Q: The target is a bacterial multi-ubiquitin domain-containing protein: MAGPNGRASPAGPNLEAEGGPKMTDTPTLTEERKRPPRTYTITVNEDTEVTLTEHKLTGAEIKAATIDAGAPIQPDFVLSKVLPNGKQRIVPDDKQIHVEDGDEFWAVPGDDNS

The starting nanobody, numbered sequentially along the chain, is: QVQLQESGGGLVQPGGSLRLSCAASGSISSSFFMGWYRQTPGNQRELVATITSSGTPYYADSLKGRFTISRENAENTVYLQMNSLKPEDTAIYYCKYMLMTEDQIADNYWGQGTQVTVSS

Co-folded model of the target and the binder:
């Protein structure tokens, strides 16, 4: 995990200080909220930021997380991932893919045979 | 390469109607998604309506009943009929096409946008 807070301070004490929250308390050894789990932030339909705690997800799981984040999409929408060349790759419901911070997706209605 | 041209925007009084057109300049015969989005300053683009290559329409819930999307295959054109317009419908309207070019790869095309202004 990168240094805390995504802030690259000068190589001084700030850079090496991981943790060090001011609000925390006495060390009950491990406070489950002191060190948030690793997360990945993606964007769907340009209007929804989704915070994911898993590196690998299926298309269906990405859409479910997007719905949970408040997007007005439905599970039968077609999910696609924006590629560096501007094209989009369809992500089927049952296909696992790796997600990275900054990944962009579109979830749009498609030709649904059901 | 497909290019898209929106037209039909303009100024209209509340309660009025407009019909937007999105004409594609190239072949769009293979599977594609066609849709209208809109955007106001300082906000993200939001979905308005879509129509699939099979002609199945979908509408954003907030617009249900006031807007109708249709397509004219012979002209490679999609229309958005907007009725009962309200000031909150004021936005730049963009059309979007997705055309499948390879196995599970789509090309995306956006129009330049057409302004719709509903004056109160």

A: All structures and binding effects here are computational predictions, not experimental measurements.

Q: What happens with Phe33→Leu in the binder's CDR1 and Met98→Asn in CDR3?

A: The design is predicted to bind far more weakly. Phe33 originally rests against the target's Val108 and Pro109, and Met98 against its Gln88. The variant has no reliable pose, so its contacts are unknown. Shrinking both side chains may leave gaps, but the starting design stays either way.

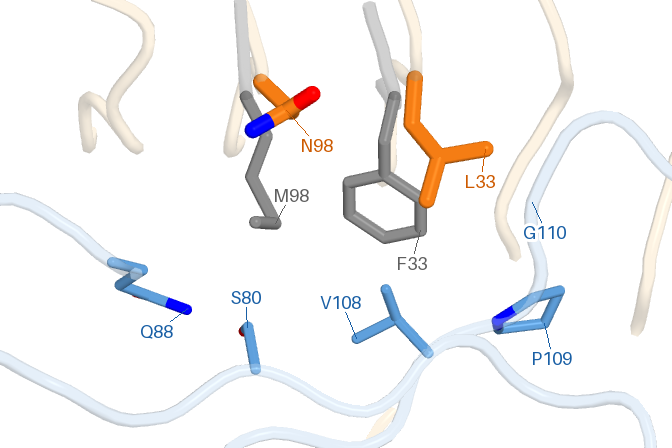
Phe33→Leu and Met98→Asn overlaid on the earlier pose near target Gln88, Val108 and Pro109, with old side chains gray, new ones orange and target residues blue. In every panel, a dashed line is a polar contact in that particular model; the text counts only contacts that most of the models share.

Q: What about Ala106→Leu and Asn108→Gln in CDR3?

A: This ranks higher and becomes the best design so far. Both positions keep their hydrogen bonds to target Gln88, although Gln108 no longer packs against it. Leucine also reaches target Ile90, while binder Met100 loses that contact. The larger hydrophobic side chain plausibly covers Ile90 well, but either substitution could be responsible.

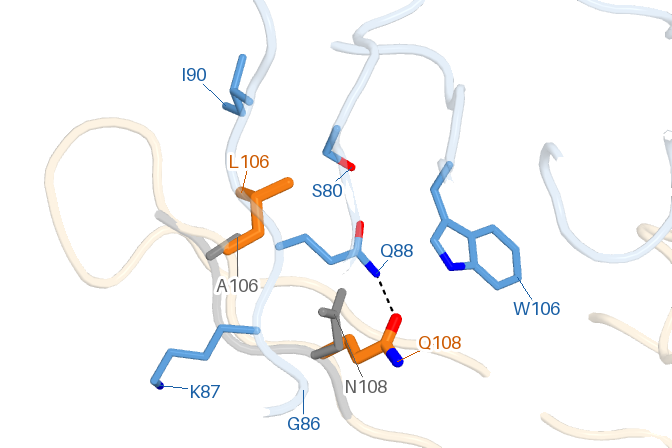
Ala106→Leu and Asn108→Gln beside target Gln88 and Ile90.

Q: Next come Ile28→Val in CDR1, and Thr101→Leu and Gln104→Asp in CDR3.

A: Tighter binding is predicted, and all three carry forward. Asp104 gives up packing on target Ile90 but keeps the backbone hydrogen bond to it and adds a salt bridge to target Arg89. Leu101 lies against target Lys87, which threonine only grazed, and binder Met100 regains Ile90. Position 28 makes no lasting contact, so the CDR3 changes are the likelier explanation.

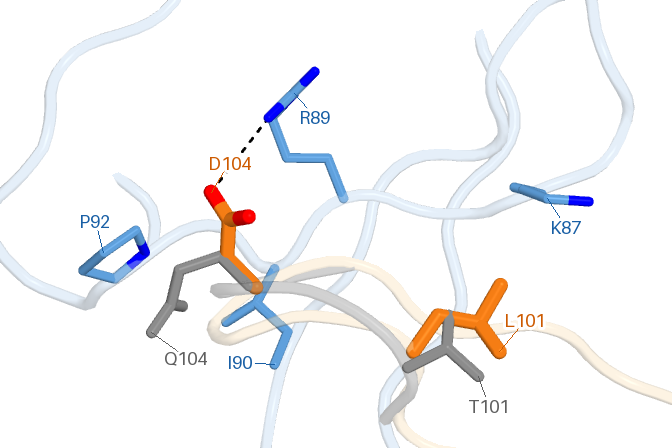
Gln104→Asp and Thr101→Leu with target Lys87, Arg89 and Ile90.

Q: How do Ser53→Ala and Tyr58→Glu in CDR2 fare with Ile105→Trp in CDR3?

A: The result is expected to be a much weaker binder, with no trustworthy pose, and is dropped. Alanine lacks the hydroxyl that bonds to target Asp111. Glutamate replaces a ring that covers target Phe77 and Pro109, and tryptophan may be too bulky where isoleucine meets target Lys87 and Arg89. Any of these could contribute.

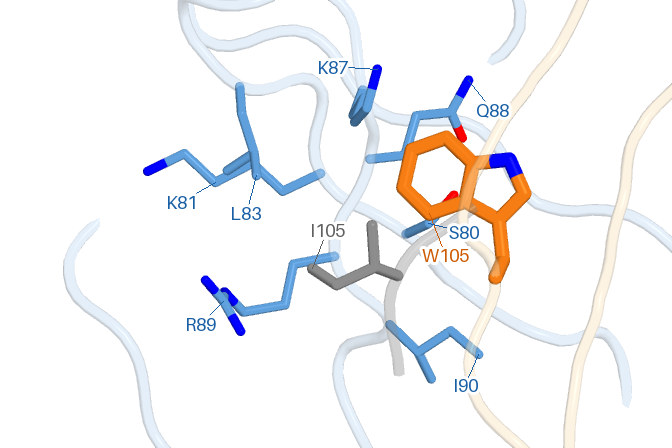
Ile105→Trp overlaid on the earlier pose near target Lys87 and Arg89.

Q: And Ser53→Gly with Asp107→Glu in CDR3?

A: The ranking barely moves, so neither is kept. Glycine bonds to target Asp111 through its backbone, perhaps standing in for serine's hydroxyl. Glu107 only brushes target Lys87, where aspartate formed a salt bridge, suggesting that this bridge is dispensable.

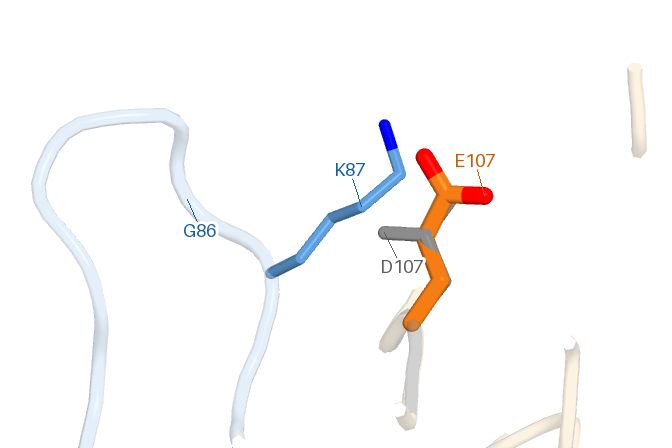
Asp107→Glu next to target Gly86 and Lys87.

Q: What do Tyr58→His and, in CDR3, Asp103→Glu do?

A: Predicted binding is about the same, and the best design so far stands. Histidine loses tyrosine's hydrogen bond to the backbone of target Pro72 but still covers target Phe77 and Pro109, so ring packing may matter more. Position 103 loses only a glancing contact with target Ile90.

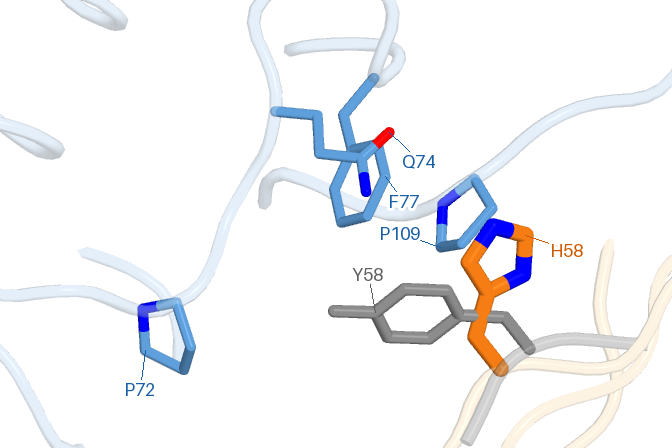
Tyr58→His among target Pro72, Phe77 and Pro109.

Q: How about Ser54→Asn in CDR2 with Ile105→Leu?

A: This design ranks about level and is not adopted. Asn54 keeps the backbone bond to target Asp111 and trades the side-chain bond for packing. Leu105 stays against target Lys87 but leaves Arg89. Both modest changes appear tolerated.

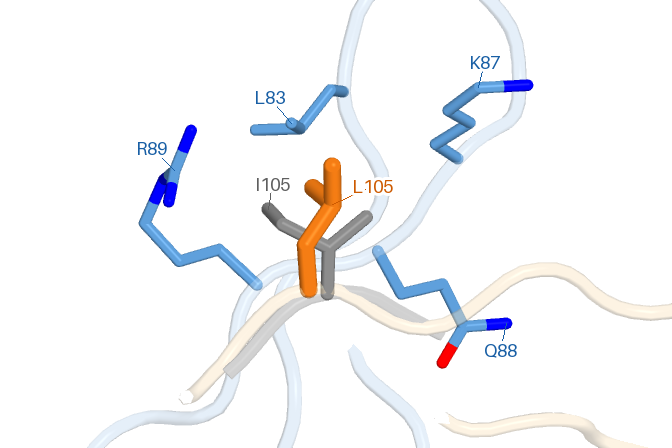
Ile105→Leu beside target Lys87 and Arg89.

Q: Suppose the substitutions are Ile105→Tyr and Gln108→Leu.

A: That design is predicted to bind more weakly and is set aside. Tyrosine leaves target Lys87, packs against target Leu83 and Arg89, and hydrogen-bonds to the arginine. Binder Asp104 gains packing on target Ile90 but loses its Arg89 salt bridge, and Leu108 cannot keep the hydrogen bond to target Gln88. The lost polar pairings may outweigh the new contacts.

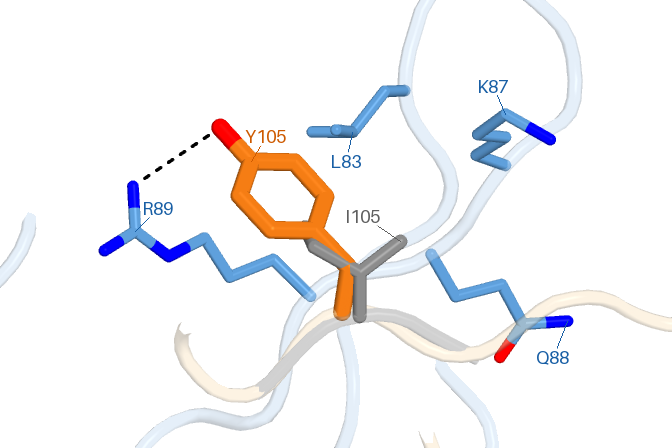
Ile105→Tyr with target Leu83, Lys87 and Arg89.

Q: What follows from Phe33→Asn with Pro57→Leu in CDR2?

A: A stronger binder is expected, and it becomes the best design so far. Asn33 exchanges packing on target Val108 for a hydrogen bond to the backbone of target Pro109, so this position evidently needs no ring. Binder Gln108 gains packing on target Trp106, while binder Ser53 loses its side-chain bond to Asp111. Position 57 has no steady contact, though removing proline could affect the loop, so the credit is uncertain.

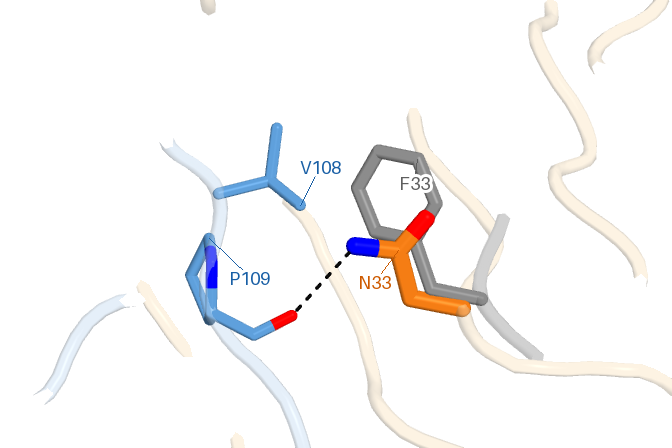
Phe33→Asn near target Val108 and Pro109.

Q: What does Thr56→Arg in CDR2 do alongside Asp103→Glu?

A: There is little change in predicted binding, and both are left behind. Threonine only skims target Asp111, whereas arginine forms a salt bridge with target Asp76 and bonds to the backbone of target Gly110. Glu103 again makes no lasting contact. The contacts don't explain the lack of gain.

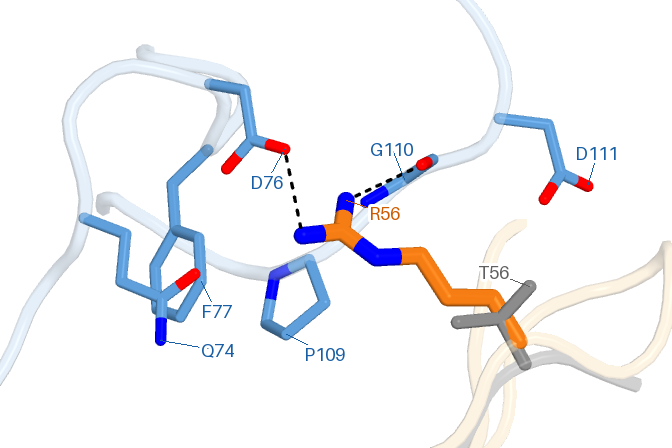
Thr56→Arg with target Asp76, Gly110 and Asp111.

Q: And Phe32→Tyr in CDR1 with Tyr58→His?

A: This ranks far lower, lacks a dependable pose and is discarded. His58 was tolerated in an earlier design, which casts suspicion on Tyr32 without isolating it. Phe32 sits against target Val78 and Gly110, where an added hydroxyl might find neither room nor a partner.

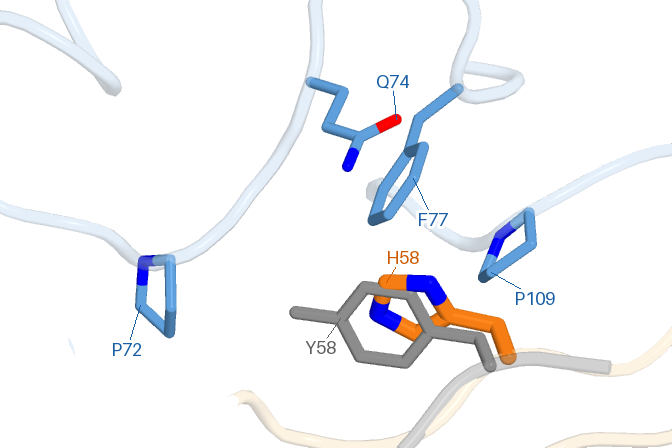
Tyr58→His near target Pro72, Phe77 and Pro109.

Q: What about Asn33→Val, Thr52→Ile in CDR2 and Asp107→Tyr?

A: Much weaker binding is predicted, without a credible pose, so none is retained. The original side chains make polar contacts with the target: Asn33 with the Pro109 backbone, Thr52 with Asp111 and Asp107 with Lys87. Valine and isoleucine cannot supply such hydrogen bonds, and tyrosine lacks the charge. Losing them together may be too costly.

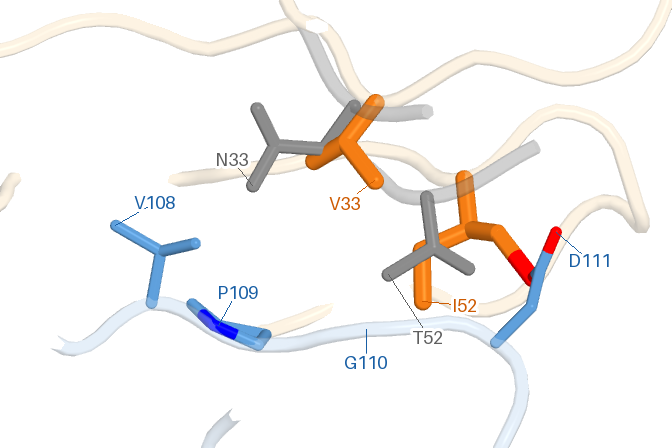
Thr52→Ile and Asn33→Val near target Pro109, Gly110 and Asp111.

Q: How do Ser54→Gly, Thr56→Arg and Met98→Leu compare?

A: They leave the ranking essentially unchanged and are not kept. Gly54 retains only the backbone bond to target Asp111, and Arg56 again reaches target Asp76 and Gly110. Leu98 merely grazes target Val108, where methionine now packs. Gains and losses may cancel, or all may be small.

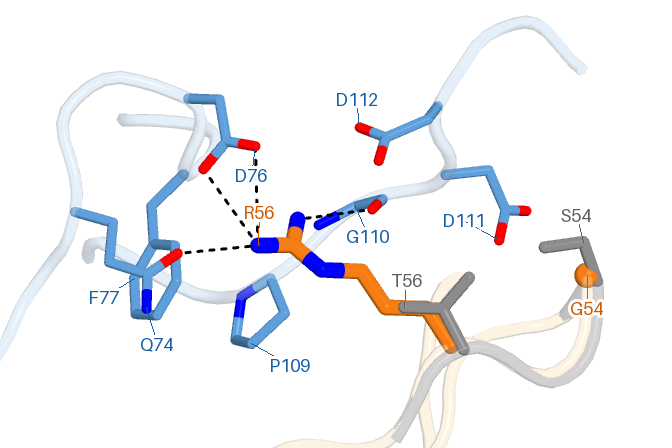
Thr56→Arg and Ser54→Gly with target Asp76, Gly110 and Asp111.

Q: What happens with Asp104→Ile and Leu106→Gln?

A: The design is expected to be a far weaker binder and is dropped, with its pose unresolved. Isoleucine cannot form the salt bridge to target Arg89, and glutamine replaces leucine's hydrophobic contact with target Ile90. Both positions also bond backbone to backbone with that target strand, so the pairing itself may be disturbed.

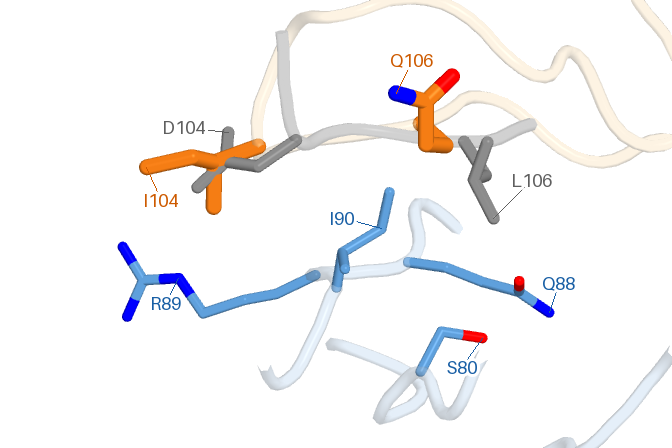
Leu106→Gln and Asp104→Ile by target Gln88, Arg89 and Ile90.

Q: And Met100→Gln in CDR3 with Leu106→Tyr?

A: It ranks much lower, leaving the best design so far in place. Tyr106 preserves the backbone bond to target Gln88 and packing on target Ile90. However, Gln100 loses methionine's contact with Ile90, and binder Gln108 comes off target Trp106. Poorer hydrophobic coverage may contribute, though an earlier design ranked higher despite losing the Met100 contact.

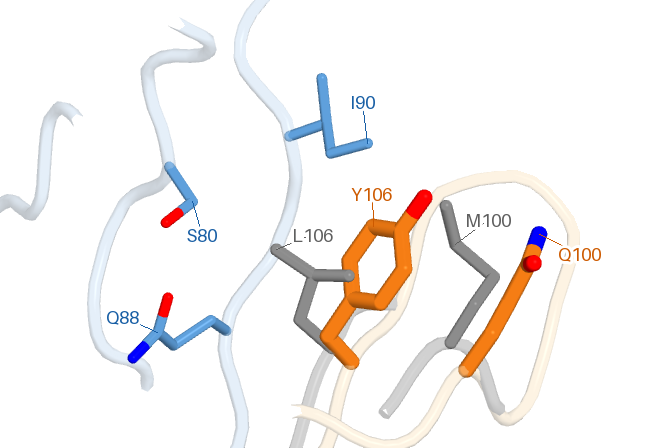
Leu106→Tyr and Met100→Gln near target Gln88 and Ile90.

Q: What comes of Asn33→Asp, Thr52→Gly and Leu101→Trp?

A: This combination is predicted to bind far more weakly, has no convincing pose and is not carried forward. Aspartate lacks the amide that can donate a hydrogen bond to the target's Pro109 backbone. Glycine removes threonine's packing on target Pro109 and Gly110 and its bond to Asp111. Tryptophan may crowd target Lys87, but these effects cannot be separated.

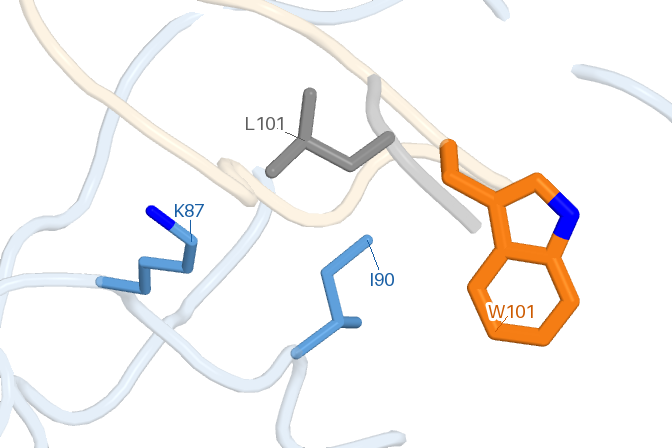
Leu101→Trp overlaid on the earlier pose near target Lys87 and Ile90.

Q: What about Ser54→Gly and Thr56→Arg by themselves?

A: Predicted binding is about unchanged, so neither is adopted. Gly54 keeps its backbone bond to target Asp111, while binder Ser53 loses its own. Here Arg56 only brushes the target's tail, from Gly110 to Ser114, suggesting that its earlier salt bridge is not firmly held.

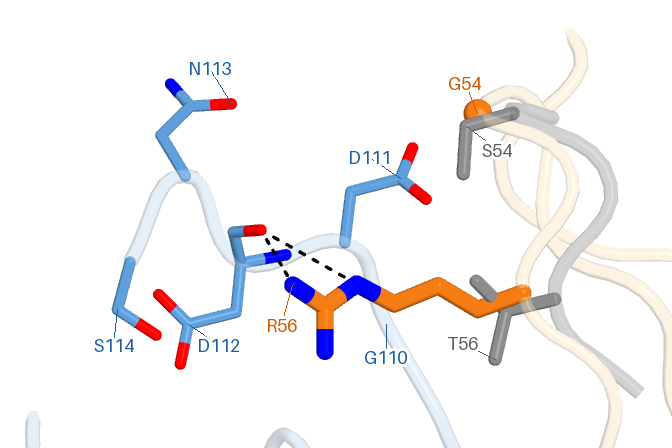
Thr56→Arg and Ser54→Gly along target Gly110 to Ser114.

Q: Which design is best overall?

A: The one combining Ile28→Val, Phe33→Asn, Pro57→Leu, Thr101→Leu, Gln104→Asp, Ala106→Leu and Asn108→Gln. It ranks far higher than the start and has a confidently modelled interface. Its sequence is: QVQLQESGGGLVQPGGSLRLSCAASGSVSSSFNMGWYRQTPGNQRELVATITSSGTLYYADSLKGRFTISRENAENTVYLQMNSLKPEDTAIYYCKYMLMLEDDILDQYWGQGTQVTVSS

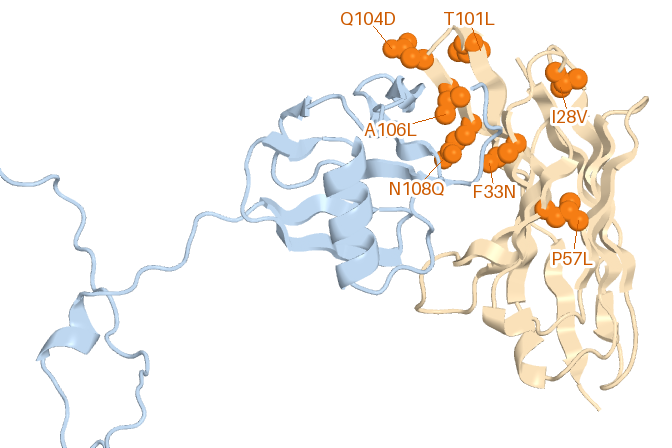
The final complex, with the target pale blue, the binder pale orange and side chains that differ from the start as orange spheres.

Q: What does this target want from a binder?

A: The predictions favor a CDR3 that pairs backbone to backbone with the target strand running from Lys87 to Ile90. Along it, they favor an acidic side chain at binder position 104 for Arg89, an amide at 108 for Gln88, and medium-sized hydrophobic residues at 100, 101, 105 and 106 against Ile90 and the long stems of Lys87 and Arg89.

Around the target's Pro109 to Asp111, they favor hydrogen-bond donors such as binder Asn33 and Thr52. Nearby, binder Phe32 covers target Val78, and a ring at binder position 58 covers target Phe77. In the framework, Tyr37 and Trp110 lie against target Trp106 and Arg45 pairs with target Glu46, though none of these is varied.

Binder positions 53, 54, 56 and 103 tolerate some change without predicted gain. The predictions discourage large aromatics at 101, 105 and 106, tyrosine at 32, and stripping the polar groups from 33, 52, 104 or 108. Because these substitutions come in combinations, each individual preference remains an inference.